# Fitting a minibinder to a Streptomyces sialidase

The binder covers a broad surface of exo-alpha-sialidase from Streptomyces, made of strands and the loops between them. This surface mixes arginines, acidic side chains and nonpolar patches, and the binder is a minibinder of 74 residues. All structures and outcomes here are computed predictions, not assay results.

Target sequence: MVATAAQDAWAVGDENNEPVVMRWRGGTWTGVEVPGQLGLNSLRVVAASGPGDVWVFGAAGLAGGQESRAARWNGSQWTPAWREPNSLVDAATVAGPGDVWVAARRRGGDGTCRSFLRHHTAAGWSAVALPSVVCVHAMHALSPRDVWAVGESRGRPVTLHWDGRRWRTVPLPPAVAGPTGELRGLAAQSPTQLWAVGRTGRMGGAVGPVAVRWDGHRWVSVVGSGVAGKFVNAAADGHGGVFVSAFSASGDDLVFHYDGQKWSSEHVASDHSITGLAVIPGTSQVVAVGVCCEGYDEDTSGKIWMRR

Starting binder: MKRVVVPAGELVWVELGVNPGEIVKSIEVRSDSPDVFWERDIFQDVLKIQNYSPTDQDVLYEVEFKPGRRKKGV

Folding the sequences together gives this model.
Amino acid sequence: MVATAAQDAWAVGDENNEPVVMRWRGGTWTGVEVPGQLGLNSLRVVAASGPGDVWVFGAAGLAGGQESRAARWNGSQWTPAWREPNSLVDAATVAGPGDVWVAARRRGGDGTCRSFLRHHTAAGWSAVALPSVVCVHAMHALSPRDVWAVGESRGRPVTLHWDGRRWRTVPLPPAVAGPTGELRGLAAQSPTQLWAVGRTGRMGGAVGPVAVRWDGHRWVSVVGSGVAGKFVNAAADGHGGVFVSAFSASGDDLVFHYDGQKWSSEHVASDHSITGLAVIPGTSQVVAVGVCCEGYDEDTSGKIWMRR
Amino acid sequence: MKRVVVPAGELVWVELGVNPGEIVKSIEVRSDSPDVFWERDIFQDVLKIQNYSPTDQDVLYEVEFKPGRRKKGV
């Protein structure tokens, strides 16, 4: 999900492998038609530089998708923008009009998660190296020379930064870097105010949520929320804080808010998983999307929640 | 059951391959080591298998499907 302007936001997904696009415009969510000629089965990622530059990424081909494709919205119509055979897209971000980063994985192989990058500019698409074997879960561009990625490397949290010339691994605090875990959510207010969120702890053991803040020079740990579980999505609140979605140990989906001093929480849904989170620019309005209730006797429904 | 080798200390991802009109009913994972763990990742539609042991582990797994519909937003 991405917010592009005041009163303009986009959410994407699928219903039983059919693509779905929803757009928020001045108080209402409406469907946006995805032409069948694009050949998309589902949509996994949306990123934008504005209402006239929206990029959607998804699976294409036979059942389960055999390649990734992207389409670009110019303000009035969709055009085919990209394809990558034998791949899955995990993250994308737009650093400016037509300046796009994509993190993807090859299908099959030895099972090691190994992201590769594609970069779109006016010169077209190019491959750009990562500094090591990394699995990218989220990306956020502040500008063409200031792009962040987060994820995992060999089961440990990792952050990476693009300075306009190369990607480098950026150190995390020892309490976050040492344990097993991952970063899943990334949000930015400014070049000196970013948030990365996820979890630490052994699989099958006690896991806890983690949040780190970029101060312009280093990642600094944030005092814990007091909730067992993990953080997944993040959105900057516009006032030096962050909203995060969480899977709690009680099985409830929650939105936590760090205001810069303390955590608070709000119960959004009891039976849904939050898969996307955004704040509408220039407002305090939080939007969450998700999936509920896998079951053949119950419709598994996507939901859009809005908090004033 | 399908088989995957998970190297010592490593995390392996297995694609679930869910077809349209189907959802996951159950997942079974077997290993001789007590230091092999697994979880389903609904965000990336994979089975994650972590081997904390000092040796490579042969891990057996089976995914069972049932009819169903899924709607997911992001």

Each mutant makes one change to the incumbent, the best binder so far.

## The binder's C-terminal strand and loops

K72L replaces binder Lys72, which rests against target Val291 and forms a backbone hydrogen bond with Asp14. Does this mutant retain, exceed or fall short of the incumbent's binding? It is predicted to exceed it, and K72L is carried forward. Leu72 keeps the contact with target Val291 but loses the backbone bond, while binder Lys66 gains bonds to target Tyr296 and Asp297. The local contacts do not explain the improvement.

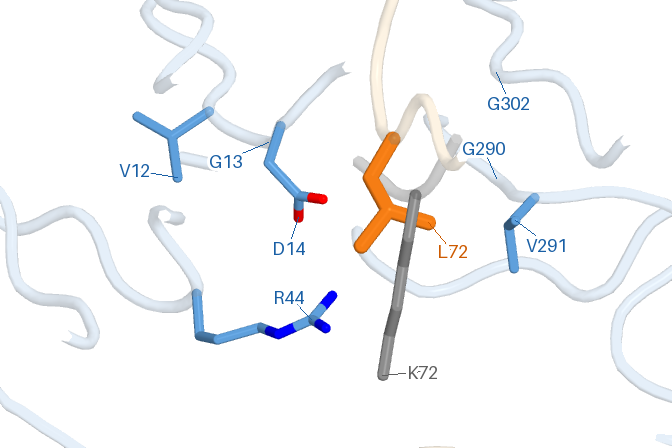
K72L near target Asp14 and Val291, with the old side chain gray, the new one orange and target residues blue. Here and below, any dashes link polar atoms that lie close in one sampled model; the description keeps to bonds found in a majority of the models.

F43Y adds a hydroxyl to binder Phe43, a loop residue lying against target Val232 and Thr275. Is it harmful or helpful? Neither, the prediction suggests, so the incumbent stands. Tyr43 keeps both contacts, meets target Arg184 and makes a backbone hydrogen bond to Arg44. The shared aromatic ring probably does the same job in both.

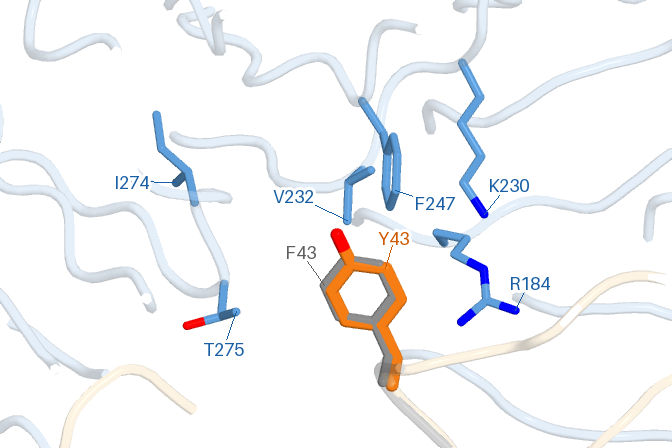
F43Y among target Arg184, Val232, Phe247 and Thr275.

K71F replaces binder Lys71, which lies along target Glu15, Ser301 and Gly302 and pairs its backbone with Asp14 and Gly302. Does the change strengthen binding? Yes, predicted binding strengthens, and this mutant becomes the incumbent.

The binder shifts its pose. Phe71 settles among target Val20, Met22, Val289, Gly302, Lys303 and Ile304, and its backbone bonds to Thr275 and Gly290. The likely benefit is that an aromatic ring can occupy a largely nonpolar site where a lysine's charge would be costly to bury.

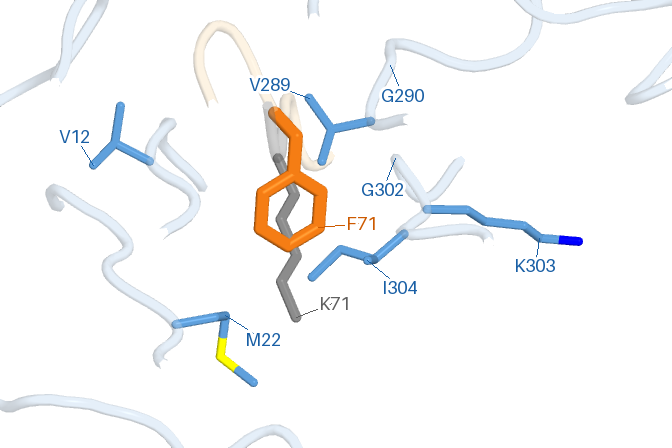
K71F near target Met22, Val289 and Ile304, with the old binder laid onto the new pose.

P20T changes binder Pro20, a loop residue that touches target Asp14, Asn17, Asn41 and Ser42 and shares a backbone bond with Asn17. How does it look for binding? Unremarkable, with modelled binding unchanged, so proline stays. Thr20 only grazes target Asn16 and Asn17. New contacts nearby, including binder Val18 with target Gln66, may offset the loss.

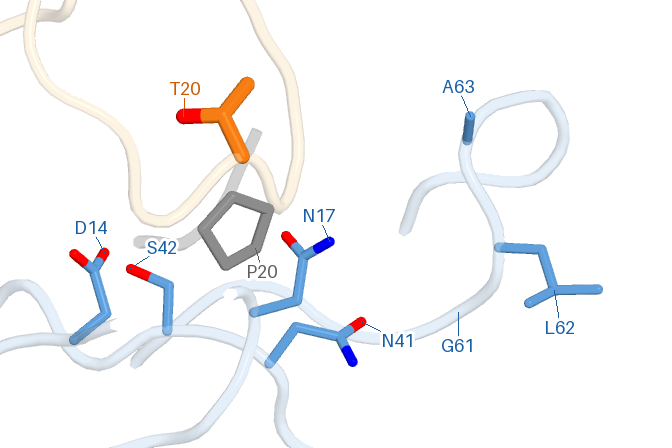
P20T beside target Asp14, Asn17, Asn41 and Ser42.

## Charged side chains along the binder's strands

D41R reverses the charge of binder Asp41, which forms a salt bridge with target Arg184. Should you prioritize it when choosing binders to make? No, predicted binding falls sharply, and the change is dropped. Arg41 finds a salt bridge with target Glu182, but it also presses against Arg184. Turning an attraction into a repulsion probably costs much more than the new bridge returns.

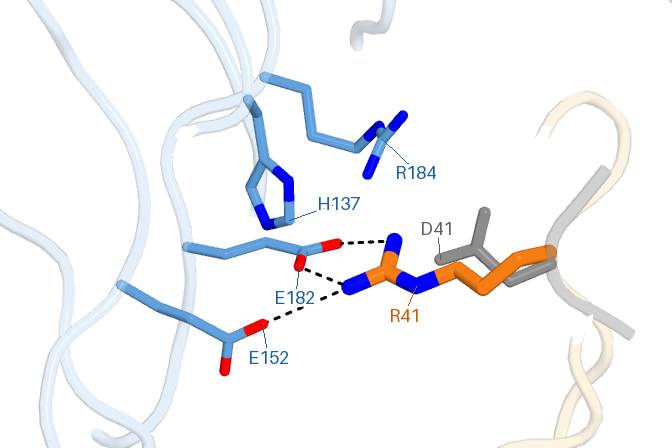
D41R near target Glu182 and Arg184.

R40S shortens the neighboring binder residue, Arg40, whose salt bridge partner is target Glu294. Should it go into an affinity-maturation round? No, it seems to undermine computed binding, so arginine stays. Ser40 has no stable contact with the target, and binder Val24 loses its hold on target Glu294 and Gly295. Serine presumably lacks the reach and charge to secure this acidic loop.

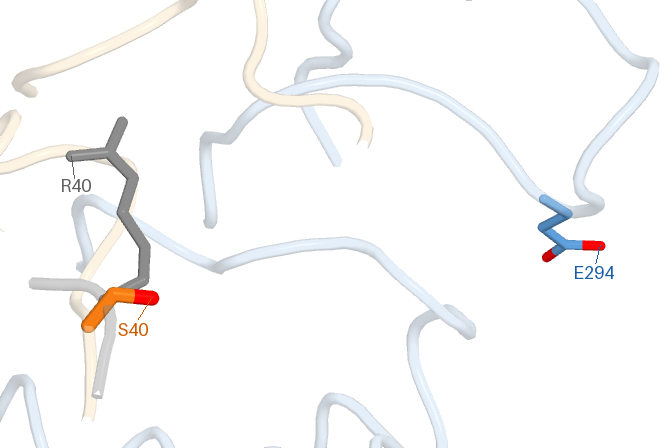
R40S with target Glu294.

E15R replaces binder Glu15, which forms a salt bridge with target Arg107 and a hydrogen bond to the backbone of Gly108. Does the mutant match, exceed or fall short of the incumbent? Its predicted binding falls short, and it is set aside. Arg15 touches target Leu88 but brings a positive charge close to Arg107. As at binder position 41, the likely cost is trading a salt bridge for like charges.

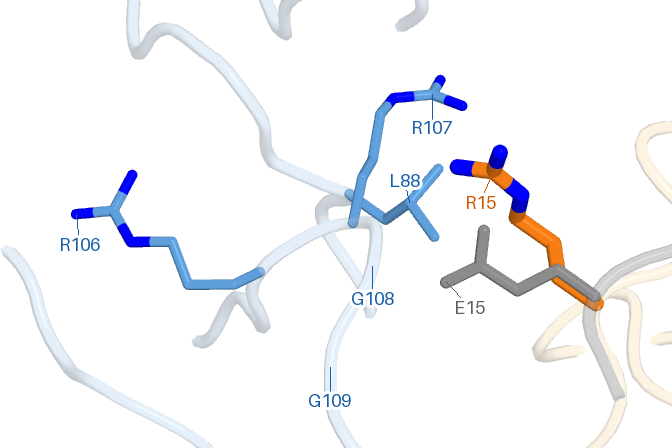
E15R near target Leu88, Arg107 and Gly108.

K66R alters binder Lys66, which touches target Thr300 and hydrogen-bonds to the backbone of Cys293 and Tyr296. Does it hurt or help? Apparently neither in the prediction, so lysine remains. Arg66 gives up those bonds and only brushes target Cys292 and the stretch from Glu298 to Ser301. The lysine's particular bonds therefore seem dispensable.

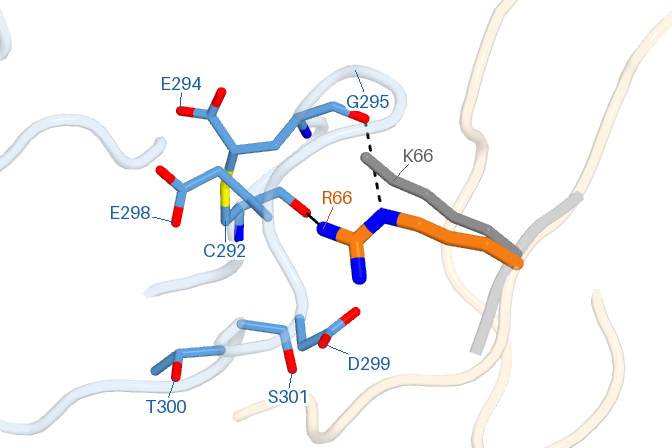
K66R beside target Cys292, Glu298, Asp299 and Thr300.

## The binder's loops and tail

I42V trims binder Ile42, a loop residue in contact with target Ser273, Val291 and Glu294. Does it strengthen binding? No, computed binding stays about the same, and the incumbent is kept. Val42 makes only light contact with target Thr275, Val291 and Glu294. Binder Ile23 now meets target Glu294, which may compensate.

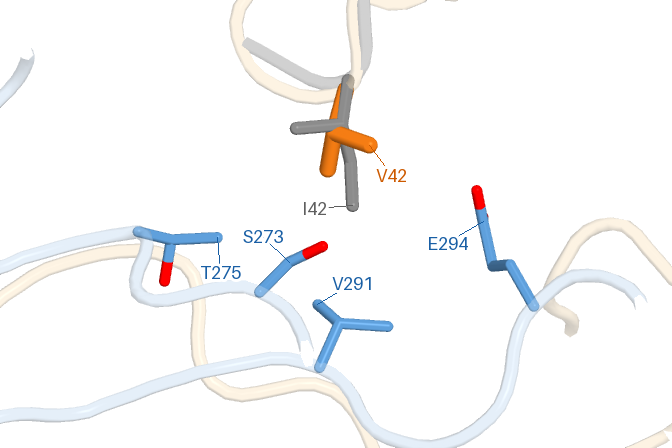
I42V among target Ser273, Thr275, Val291 and Glu294.

G17N gives a side chain to binder Gly17, a loop residue that just reaches target Ala63. How does this look for binding? It is predicted to make no real difference, so glycine stays. Asn17 rests on target Ala63 and hydrogen-bonds to Arg107. A new polar bond may gain little when both partners could otherwise bond to water.

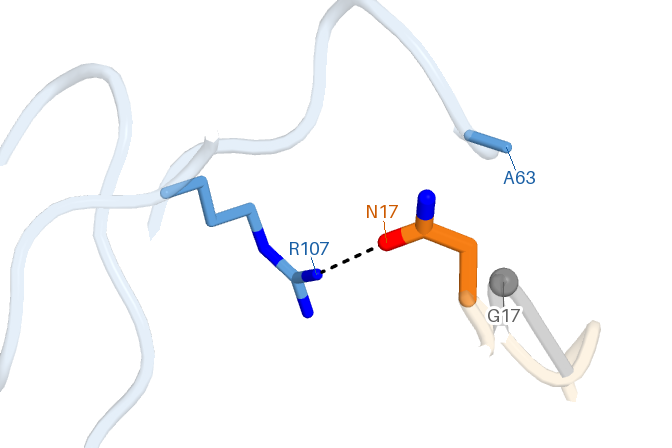
G17N with target Ala63 and Arg107.

F71R replaces binder Phe71, whose ring sits among target Val20, Met22, Val289 and Ile304. Does this mutant deserve priority? No, predicted binding falls, and phenylalanine is retained. The pose shifts again, leaving Arg71 against target Asp14, paired backbone to backbone. Both lysine and arginine miss the nonpolar site, which supports the inference that filling it matters.

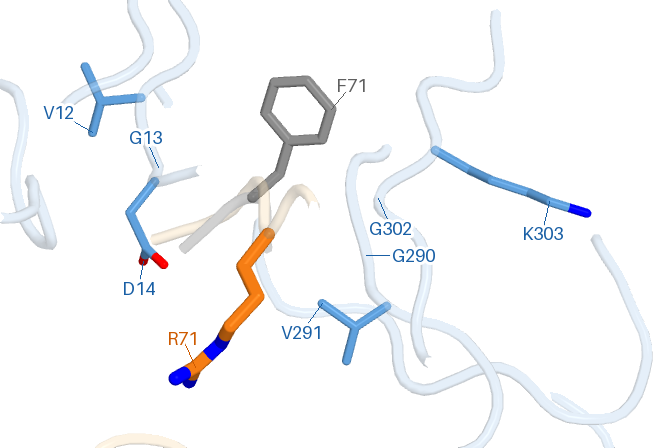
F71R near target Asp14, Gly290 and Gly302.

L72R changes binder Leu72, which in the incumbent's present pose lies against target Arg44 and shares a backbone bond with Val12. Does it belong in affinity maturation? It is optional, since modelled binding seems unaffected, and leucine stays. Arg72 keeps both contacts despite the like charge of target Arg44. In this pose, the backbone pairing may matter more than the side chain.

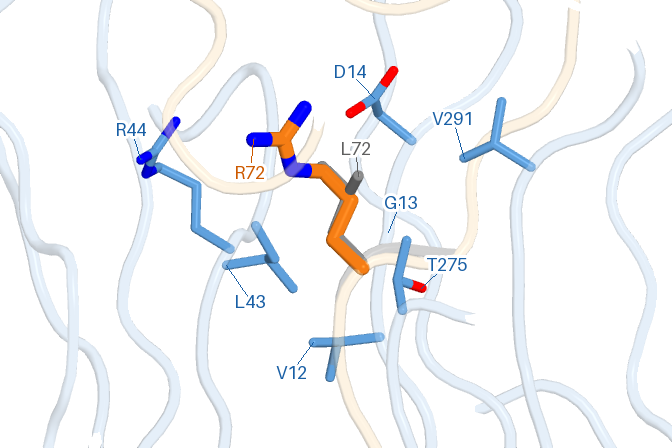
L72R beside target Val12, Gly13 and Arg44.

## The target's surface loops

Q50E puts a charge on binder Gln50, a strand residue touching target Met203. Does the mutant retain, exceed or fall short of the incumbent's binding? It is expected to retain it, and the change is not adopted. Glu50 only skims target Met203, while binder Glu39 gains a salt bridge with target Lys230. These effects may be small or may cancel.

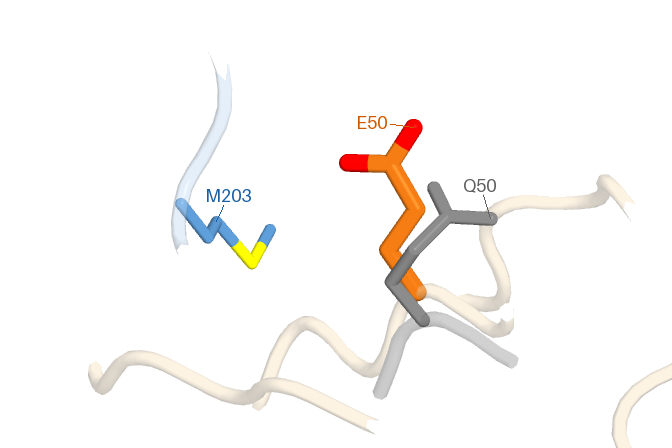
Q50E with target Met203.

Q50M instead makes the same glutamine, next to target Met203, nonpolar. Is that harmful or helpful? Neither, by the prediction, so glutamine remains. Met50 keeps the contact, and binder Lys48 also reaches target Met203. With polar, acidic and nonpolar side chains faring alike, this position appears tolerant.

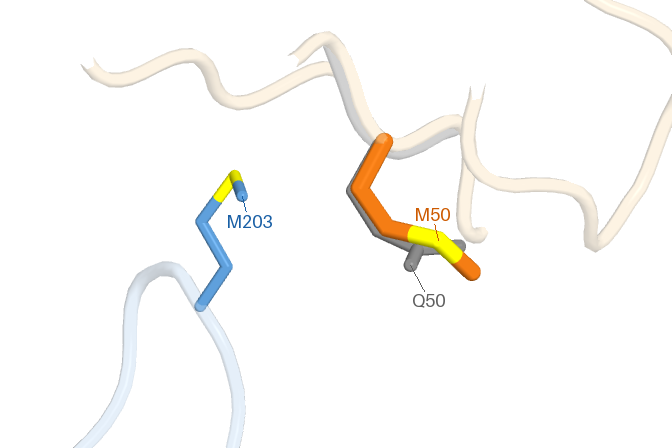
Q50M with target Met203.

V12Q lengthens binder Val12, a strand residue resting on target Gly111. Does it make binding stronger? No, predicted binding is about level, and valine is kept. Gln12 preserves the contact and adds a hydrogen bond to the backbone of target Asp110. That bond may merely replace one to water.

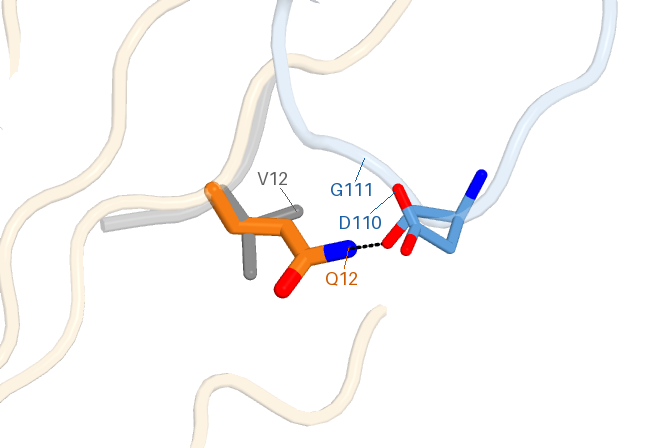
V12Q beside target Asp110 and Gly111.

V18I enlarges binder Val18, a loop residue in faint contact with target Ala63. How does it look for binding? Promising: predicted binding improves, and the mutant becomes the incumbent. Ile18 still hardly reaches target Ala63, so its own contacts do not explain the gain. The effect may be indirect, since binder Ile42 gains contacts with target Arg44 and Phe247, and binder Gln44 bonds to target Arg184.

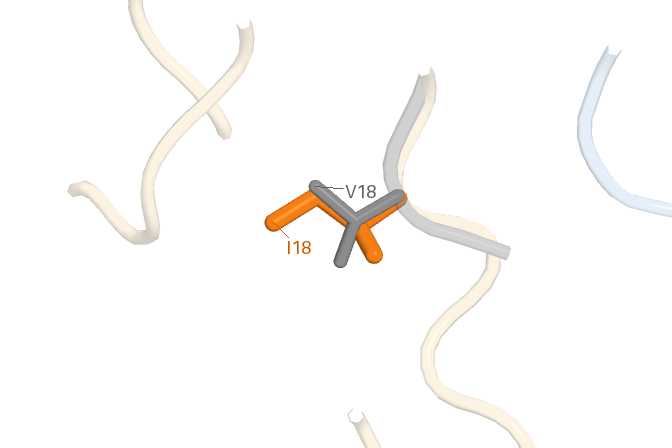
V18I, with no target residue close enough to be drawn.

## The interface as a whole

The best design combines K72L, K71F and V18I, and it is predicted to bind far better than the starting binder, with a confidently modelled interface.

Final binder: MKRVVVPAGELVWVELGINPGEIVKSIEVRSDSPDVFWERDIFQDVLKIQNYSPTDQDVLYEVEFKPGRRFLGV

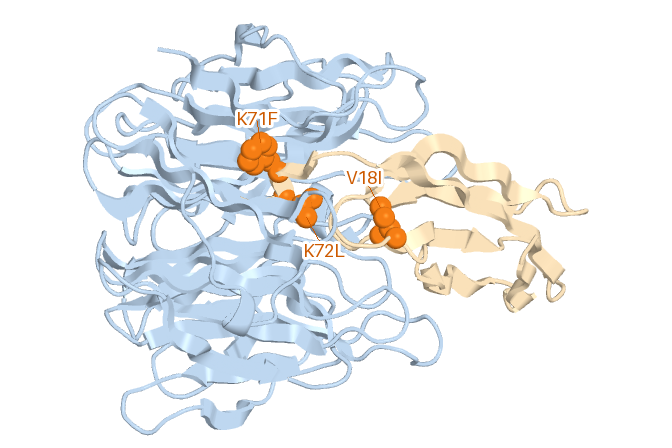
The final complex, with the target pale blue, the binder pale orange and the side chains that differ from the start as orange spheres.

The predictions favor an aromatic, nonpolar side chain at binder position 71, seated among target Val20, Met22, Val289 and Ile304, with the surrounding tail bonded to the target's backbone. They also favor complementary charges: binder Asp41 facing target Arg184, binder Glu15 facing target Arg107, and binder Arg40 facing target Glu294. Leucine at binder position 72 and isoleucine at 18 are worth keeping, although the reasons are less clear and arginine serves about as well at 72 once Phe71 is present.

Binder positions 12, 17, 20, 42, 43, 50 and 66 tolerate the changes tried, and an extra hydrogen bond alone need not improve predicted binding. The predictions argue against a positive charge at binder position 71, cutting Arg40 down to serine, and placing arginine at 15 or, above all, at 41.